# A nanobody against an HTH araC/xylS-type domain-containing protein

The target is an HTH araC/xylS-type domain-containing protein from Paenibacillus.

Target sequence: MMVTTTLETEVENRGQIKLTGKHQQIVDTMLRHINQHYMEPNLSVETLVDITGLSTNYVRRVFKAATSQSFSEYTARLRFQKVKELLTETDLPAVRIGERVGFINSSYFYVSFKKFTGKTPDLYRKHYKEATN

Starting nanobody: QVQLVESGGGSVQPGESLRLSCQASGRTDNIHILAWYRQAPGKQRELVARISVLGFTVYGDSAWGRFTISRDNTRNTVYLQMTSLNVEDTAVYYCNGIEIDLDTDKPPIDYWGRGTQVTVSS

Co-folded model of the target and the binder:
């Protein structure tokens, strides 16, 4: 069974909740960067450390407090939403889609996508195309 | 400290709905994450859902598609709307609050409520 995040809802609800102004600015910077760069394989907590100038522990703490999930969980969910899009809009092989959205390790990509959606990438594409006929 | 008090538990029939509430009181300024866990007899406590102060949510496997977590930061209250209940949802539901000191390396502090019983039976 897969833990599901309501990523689209979370983005829409961000402005309803208060943090201190300092922490809010840090969170906005991190989220903007992740949203712009999530398909790049080198995106990591270290890139957030670099852009904020803050320690790794602080970045992880603020990110977890603000989003209730880790950097890795958040980034993976963005990537998997894009994977679903590419599986249904293109005929690219699943392994190429994984690479395009920033997954370096293909085994991790397949396992995690199945955990996220309940289906392998190929099965997801097949079911989508059958439903749209 | 922080005290968490759950309410809204009870007995219902399969297919019915319940709404759980949890009121946080005391020094709640740093309670950044509120959550619901549950524990059925003979099972380990499991995450149902959690929500950040910014409204970001994570759902456990058991809640997927049927339960909705929400919070009211002005009342320091978290809710769990449960729909389409079945007998496997019978458990004690616990409110959890996580205090995170954003400005130090101190470990987070978990606060737990006493729990509220939810029973789903014909």
């Amino acid at each position: 069974m897969m833990v599901t995040t309501t990523l689209e809802t979370e983005v829409e609800n961000r402005g309803q909740i208060k943090l201190t102004g300092k922490h809010q600015q840090i969170v906005d910077t991190m989220l903007r960067h992740i949203n712009q760069h999530y398909m790049e394989p080198n995106l990591s907590v270290e890139t957030l450390v670099d852009i904020t100038g803050l320690s790794t522990n602080y970045v992880r703490r603020v990110f977890k407090a603000a989003t209730s999930q880790s950097f890795s969980e958040y980034t993976a969910r963005l990537r998997f939403q894009k994977v679903k899009e590419l599986l249904t809009e293109t005929d690219l092989p699943a392994v190429r889609i994984g690479e395009r959205v920033g997954f370096i390790n293909s085994s991790y990509f397949y396992v995690s996508f199945k955990k996220f959606t309940g289906k392998t990438p190929d099965l997801y594409r097949k079911h989508y195309k059958e439903a749209t006929n | 400290q922080v005290q968490l008090v759950e309410s809204g538990g009870g007995s219902v029939q399969p297919g019915e709905s319940l709404r759980l509430s949890c009121q946080a009181s005391g020094r709640t300024d740093n309670i950044h994450i509120l959550a619901w866990y549950r524990q059925a007899p003979g099972k380990q406590r499991e995450l149902v859902a959690r929500i950040s102060v910014l409204g970001f949510t994570v759902y456990g496997d058991s809640a997927w598609g049927r339960f909705t977590i929400s919070r009211d930061n002005t009342r320091n209250t978290v809710y769990l709307q449960m729909t389409s209940l079945n007998v496997e949802d019978t458990a004690v539901y616990y409110c959890n609050g996580i205090e995170i000191d954003l400005d130090t390396d101190k470990p987070p502090i978990d606060y737990w409520g006493r729990g509220t019983q939810v029973t789903v039976s014909s």

All structures and binding effects described here are computed rather than measured, and they may be mistaken.

## The CDR2 loop

The first variant is p.Ser52Gln, with residues numbered sequentially along each chain. In the starting nanobody, Ser52 hydrogen-bonds to the backbone of target Ala66 and sits against Thr67 and Ser68. Predicted affinity decreases sharply. The variant cannot be placed reliably on the target, so its contacts are unknown, but a serine this close to the target's main chain probably leaves too little room for glutamine.

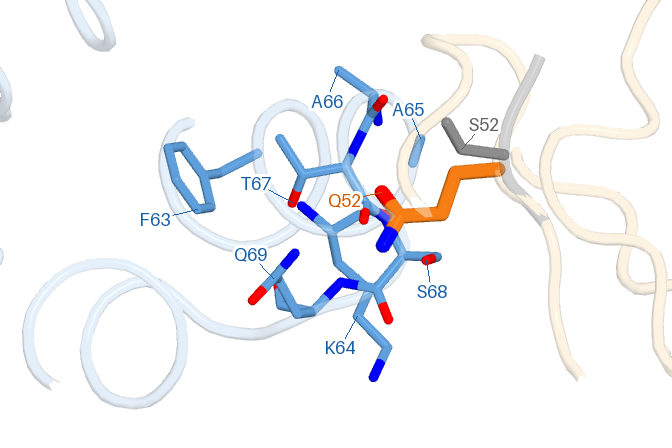
The p.Ser52Gln variant is overlaid on the earlier pose, with the old side chain in gray, the new one in orange and target residues, including Ala66, Thr67 and Ser68, in blue. Here and below, any dashes link polar atoms that lie close in one sampled model; the text follows the consensus of the predictions, so the two can differ.

Two residues along, p.Leu54Gly removes a side chain that rests on target Ile17, Leu19 and Ala66. The result is a decrease in predicted affinity, and no convincing binding mode emerges. Glycine would leave this hydrophobic patch uncovered and might also loosen the loop.

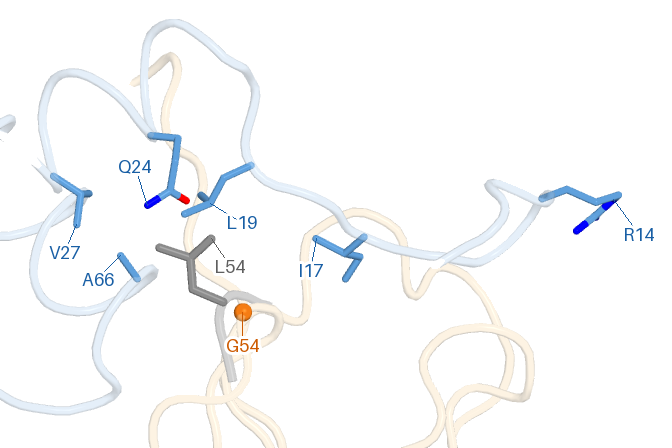
The p.Leu54Gly substitution is shown with target Ile17, Leu19 and Ala66.

Binder Phe56 lies against target Thr67 and Tyr74, and p.Phe56Gln trades its ring for a polar amide. Predicted affinity decreases here too. The modelled complex is too uncertain to interpret, though a flexible glutamine is unlikely to reproduce the broad nonpolar contact of a ring.

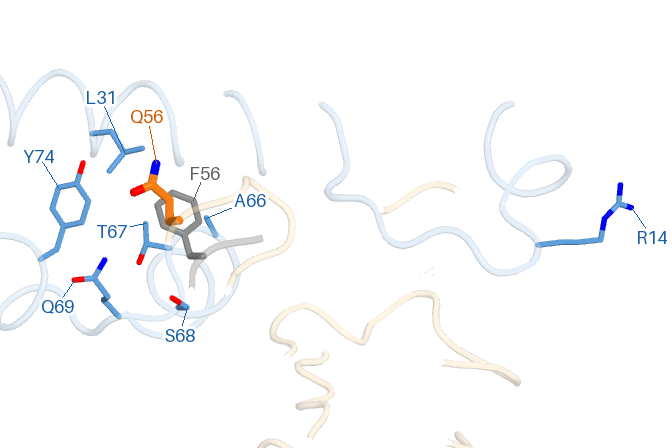
Target Leu31, Thr67 and Tyr74 appear around the site of p.Phe56Gln.

With p.Val53Phe, a small branched side chain touching target Ile17 and Leu19 becomes a large aromatic one. This decreases predicted affinity and leaves the nanobody without a well-defined position. Both residues are hydrophobic, so the difficulty is probably size or shape.

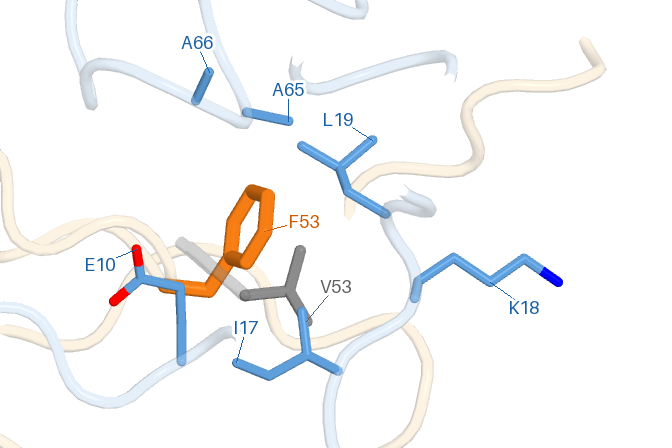
This view shows p.Val53Phe beside target Ile17, Lys18 and Leu19.

The substitution p.Leu54Met returns to the leucine that covers target Ile17, Leu19 and Ala66. Predicted affinity is essentially unchanged, and the starting design remains the running best. Methionine keeps Leu19 and Ala66 while exchanging Ile17 for target Val27. Taken with the glycine variant, this suggests that position 54 needs hydrophobic bulk but allows some freedom in its shape.

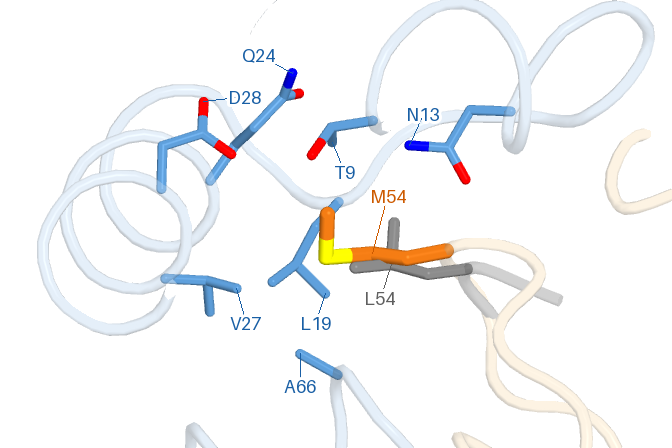
The p.Leu54Met substitution is drawn with target Leu19, Val27 and Ala66.

Binder Arg50 leans on target Ser68 and hydrogen-bonds to its backbone, while lying near the like charge of target Lys64. The variant p.Arg50Gln makes it shorter and neutral. A large decrease in predicted affinity follows, with no trustworthy structure to inspect. Any relief from repulsion is apparently outweighed by the loss of arginine's reach and hydrogen bonding.

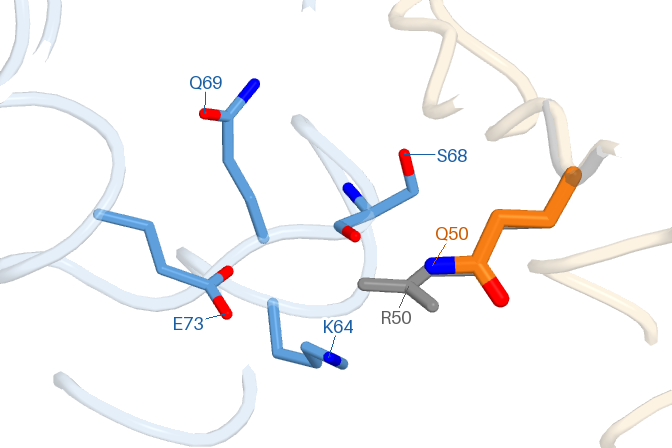
Overlaid on the earlier pose, p.Arg50Gln is shown with target Lys64, Ser68, Gln69 and Glu73.

## The start of CDR1 and the flanks of CDR2

In CDR1, p.Thr28Ile replaces a threonine that has no consistent contact with the target. Predicted affinity increases, and this variant becomes the running best. Ile28 now rests on target Ile17. Nearby, binder Val53 gains contact with target Lys18, and framework Asn76 takes over from Asn73 in touching Ile17. Isoleucine keeps threonine's branched shape while adding nonpolar surface, which plausibly suits a neighbouring isoleucine.

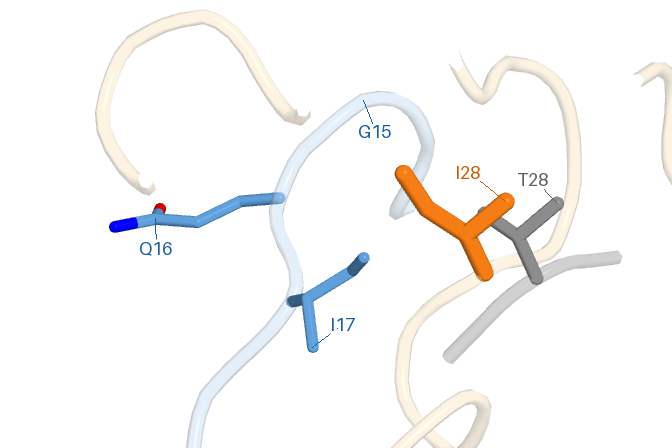
Target Gly15, Gln16 and Ile17 are drawn next to p.Thr28Ile.

On that background, p.Gly26Leu adds a side chain where glycine makes no lasting target contact. Predicted affinity decreases relative to the running best. Leu26 finds no partner either, and the nanobody shifts: its Ile28 loses target Ile17, and its Val53 loses both Ile17 and Lys18. The effect looks indirect, perhaps because glycine permits a backbone conformation that holds CDR1 in place.

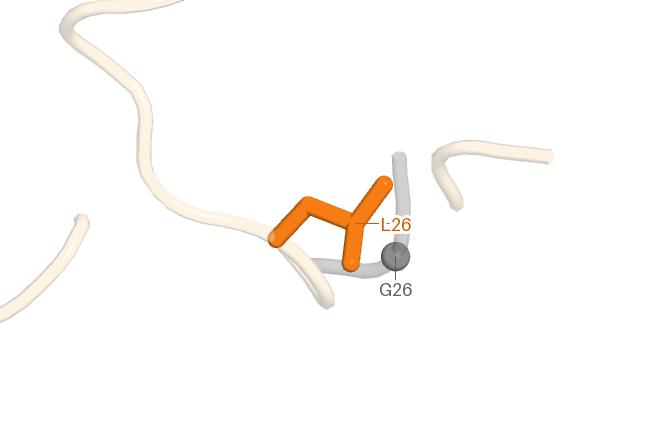
The site of p.Gly26Leu is shown with the earlier binder overlaid on the new pose and no target residue near enough to draw.

Back in CDR2, Val58 touches target Gln69, and p.Val58Trp greatly enlarges it. The variant shows a decrease in predicted affinity. Tryptophan keeps Gln69 and also reaches target Glu73 and Arg77, so the contacts alone do not explain the result. One possibility is that covering charged residues with a large ring costs more in lost hydration than it returns in packing.

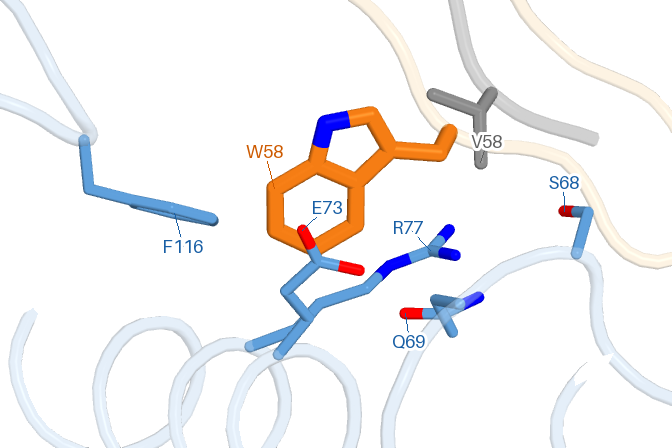
This close-up shows p.Val58Trp with target Gln69, Glu73 and Arg77.

The substitution p.Ser52Asp puts a short acidic side chain in place of the serine that bonds to the backbone of target Ala66 and touches Thr67 and Ser68. Predicted affinity decreases steeply, and the binding geometry is unresolved. Aspartate cannot normally donate a hydrogen bond as a hydroxyl does. Like glutamine, it is also larger than serine, so both results fit a tight site that suits a small donor.

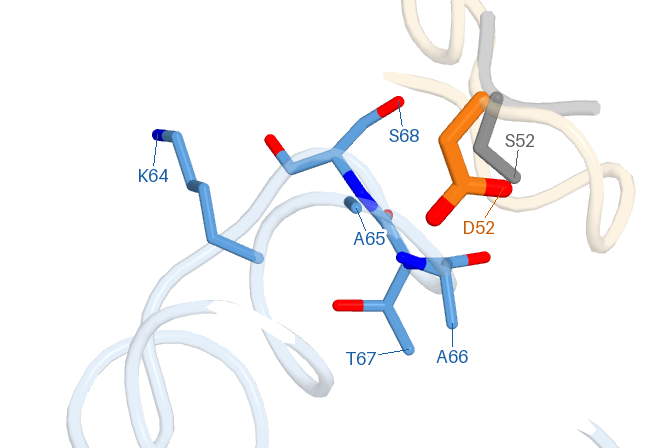
The p.Ser52Asp variant is overlaid on the earlier pose beside target Ala66, Thr67 and Ser68.

At binder Gly26, which has no regular partner on the target, p.Gly26Met introduces a flexible, unbranched side chain. Predicted affinity decreases. Met26 makes no stable contact, and the pose moves, separating binder Ile28 and Asn76 from target Ile17 and binder Val53 from target Lys18. Two differently shaped side chains disturb the same region, which strengthens the inference that glycine supports the loop's conformation.

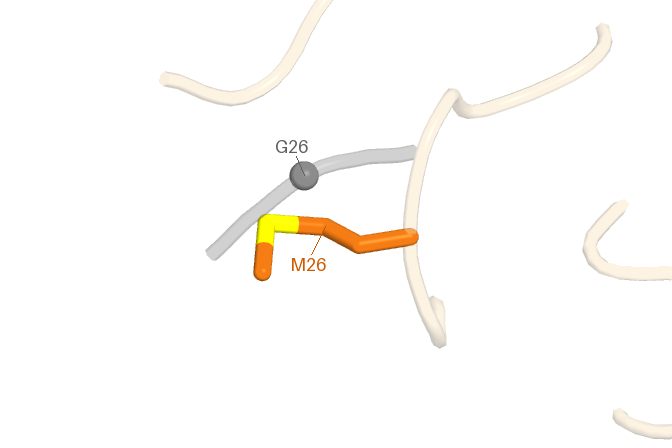
The site of p.Gly26Met appears with the earlier binder overlaid on the new pose and no target residue within drawing range.

## CDR3 and the end of CDR1

In CDR3, Leu102 touches target His23, Arg61 and Val62, and its backbone hydrogen-bonds to Arg61. The substitution p.Leu102Ile moves the side chain's branch point closer to the backbone. Predicted affinity increases, so the running best now carries both p.Thr28Ile and p.Leu102Ile.

Ile102 keeps the backbone bond and nestles among target His23, Tyr58, Val62 and Ala65. Elsewhere, binder Asp103 gains a hydrogen bond to target Tyr58, binder Ile100 meets target Lys64, and the backbone of binder Thr57 bonds to target Arg77. Since leucine and isoleucine are the same size, the likely explanation is a shape that seats the loop better on this helical surface.

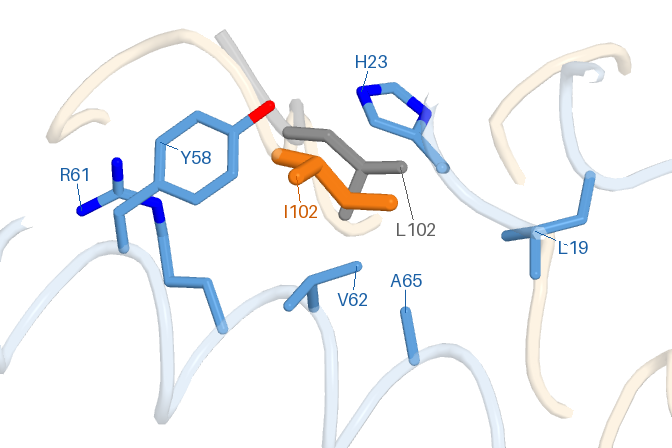
Target His23, Tyr58, Arg61, Val62 and Ala65 surround the site of p.Leu102Ile.

Further along CDR3, p.Ile109Glu puts a charge in place of an isoleucine with no persistent target contact. Predicted affinity stays about level, and the substitution is not carried forward. Glu109 does not engage the target either. A main-chain hydrogen bond appears between binder Gly26 and target Gly15, while binder Val53 loses target Leu19. Position 109 seems to matter little to the interface.

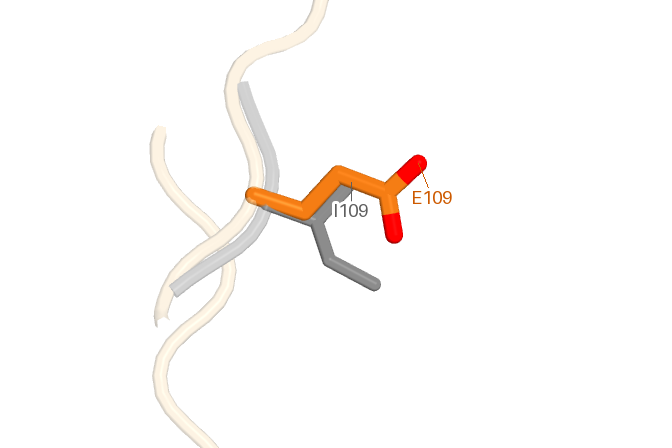
The p.Ile109Glu substitution is shown with no target residue close enough to include.

In CDR1, p.Leu34Phe enlarges a leucine that only grazes target Ile17. Against the running best, predicted affinity decreases. Phe34 has no dependable target contact. Binder Ile31 loses its contact with target Ile17, and the hydrogen bonds from binder Asn76 to the Ile17 backbone and between binder Thr57 and target Arg77 disappear. This position usually faces the nanobody's core, so a larger ring may displace the loops around it.

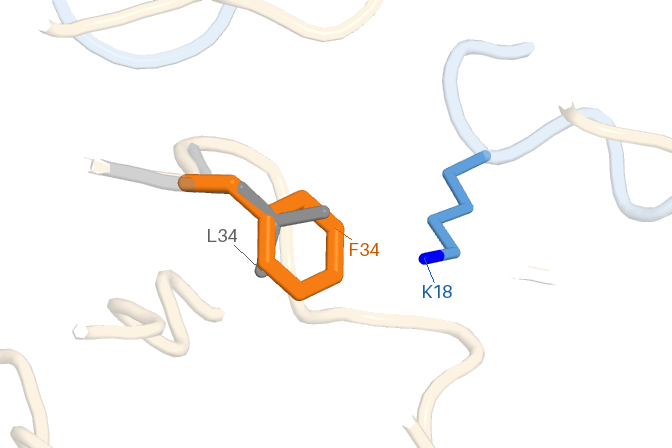
With the earlier binder overlaid on the new pose, p.Leu34Phe is shown alongside target Lys18.

Binder His32 sits against target Ala65, and p.His32Tyr gives it a longer aromatic side chain. This brings an increase in predicted affinity, and the substitution is kept. Tyr32 retains Ala65 and extends to target Leu19. The backbone of binder Asp101 picks up a hydrogen bond to target Arg61, while binder Ile31 loses target Ile17. Tyrosine probably helps by spanning nonpolar surfaces on both the target's helix and its neighbouring loop.

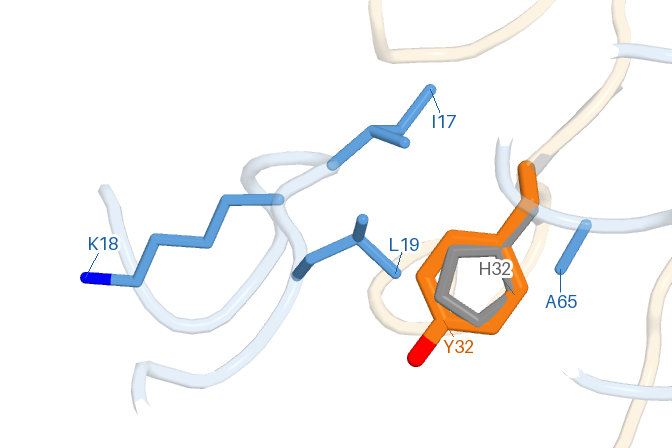
This view shows p.His32Tyr with target Ile17, Lys18, Leu19 and Ala65.

## The whole interface

The best design overall combines p.Thr28Ile, p.His32Tyr and p.Leu102Ile. Its predicted affinity is far higher than that of the starting nanobody, although confidence in the modelled interface is only moderate.

Final nanobody: QVQLVESGGGSVQPGESLRLSCQASGRIDNIYILAWYRQAPGKQRELVARISVLGFTVYGDSAWGRFTISRDNTRNTVYLQMTSLNVEDTAVYYCNGIEIDIDTDKPPIDYWGRGTQVTVSS

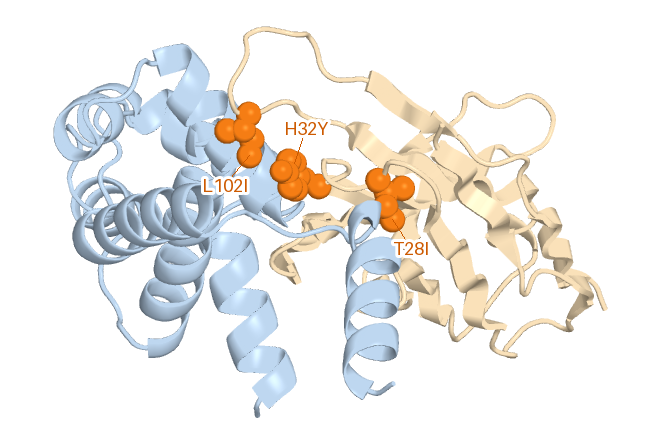
The final complex is shown with the target in pale blue, the binder in pale orange and the side chains from p.Thr28Ile, p.His32Tyr and p.Leu102Ile as orange spheres.

The predictions favor a binder that covers two adjoining parts of the target: the loop from Ile17 to Leu19 and the mostly helical stretch from Tyr58 to Ser68. The loop suits well-fitted hydrophobic side chains, with isoleucine at binder position 28, a compact valine at 53, and leucine or methionine at 54. Tyrosine at 32 bridges to the helix, where isoleucine is preferred to leucine at 102. The surrounding CDR3 backbone hydrogen-bonds to target Arg61, and binder Asp105 forms a salt bridge with it, though no variant tests that bridge.

At the far end of the helix, the predictions favor a small serine at binder position 52, an aromatic ring at 56 and arginine at 50, which also pairs with target Glu73 in the final model. Replacing Ser52 or Arg50 costs the most predicted affinity. The models also argue against stripping the side chain from 54, putting large rings at 34, 53 or 58, and adding bulk at Gly26, even though the side chains tried there make no lasting contact with the target.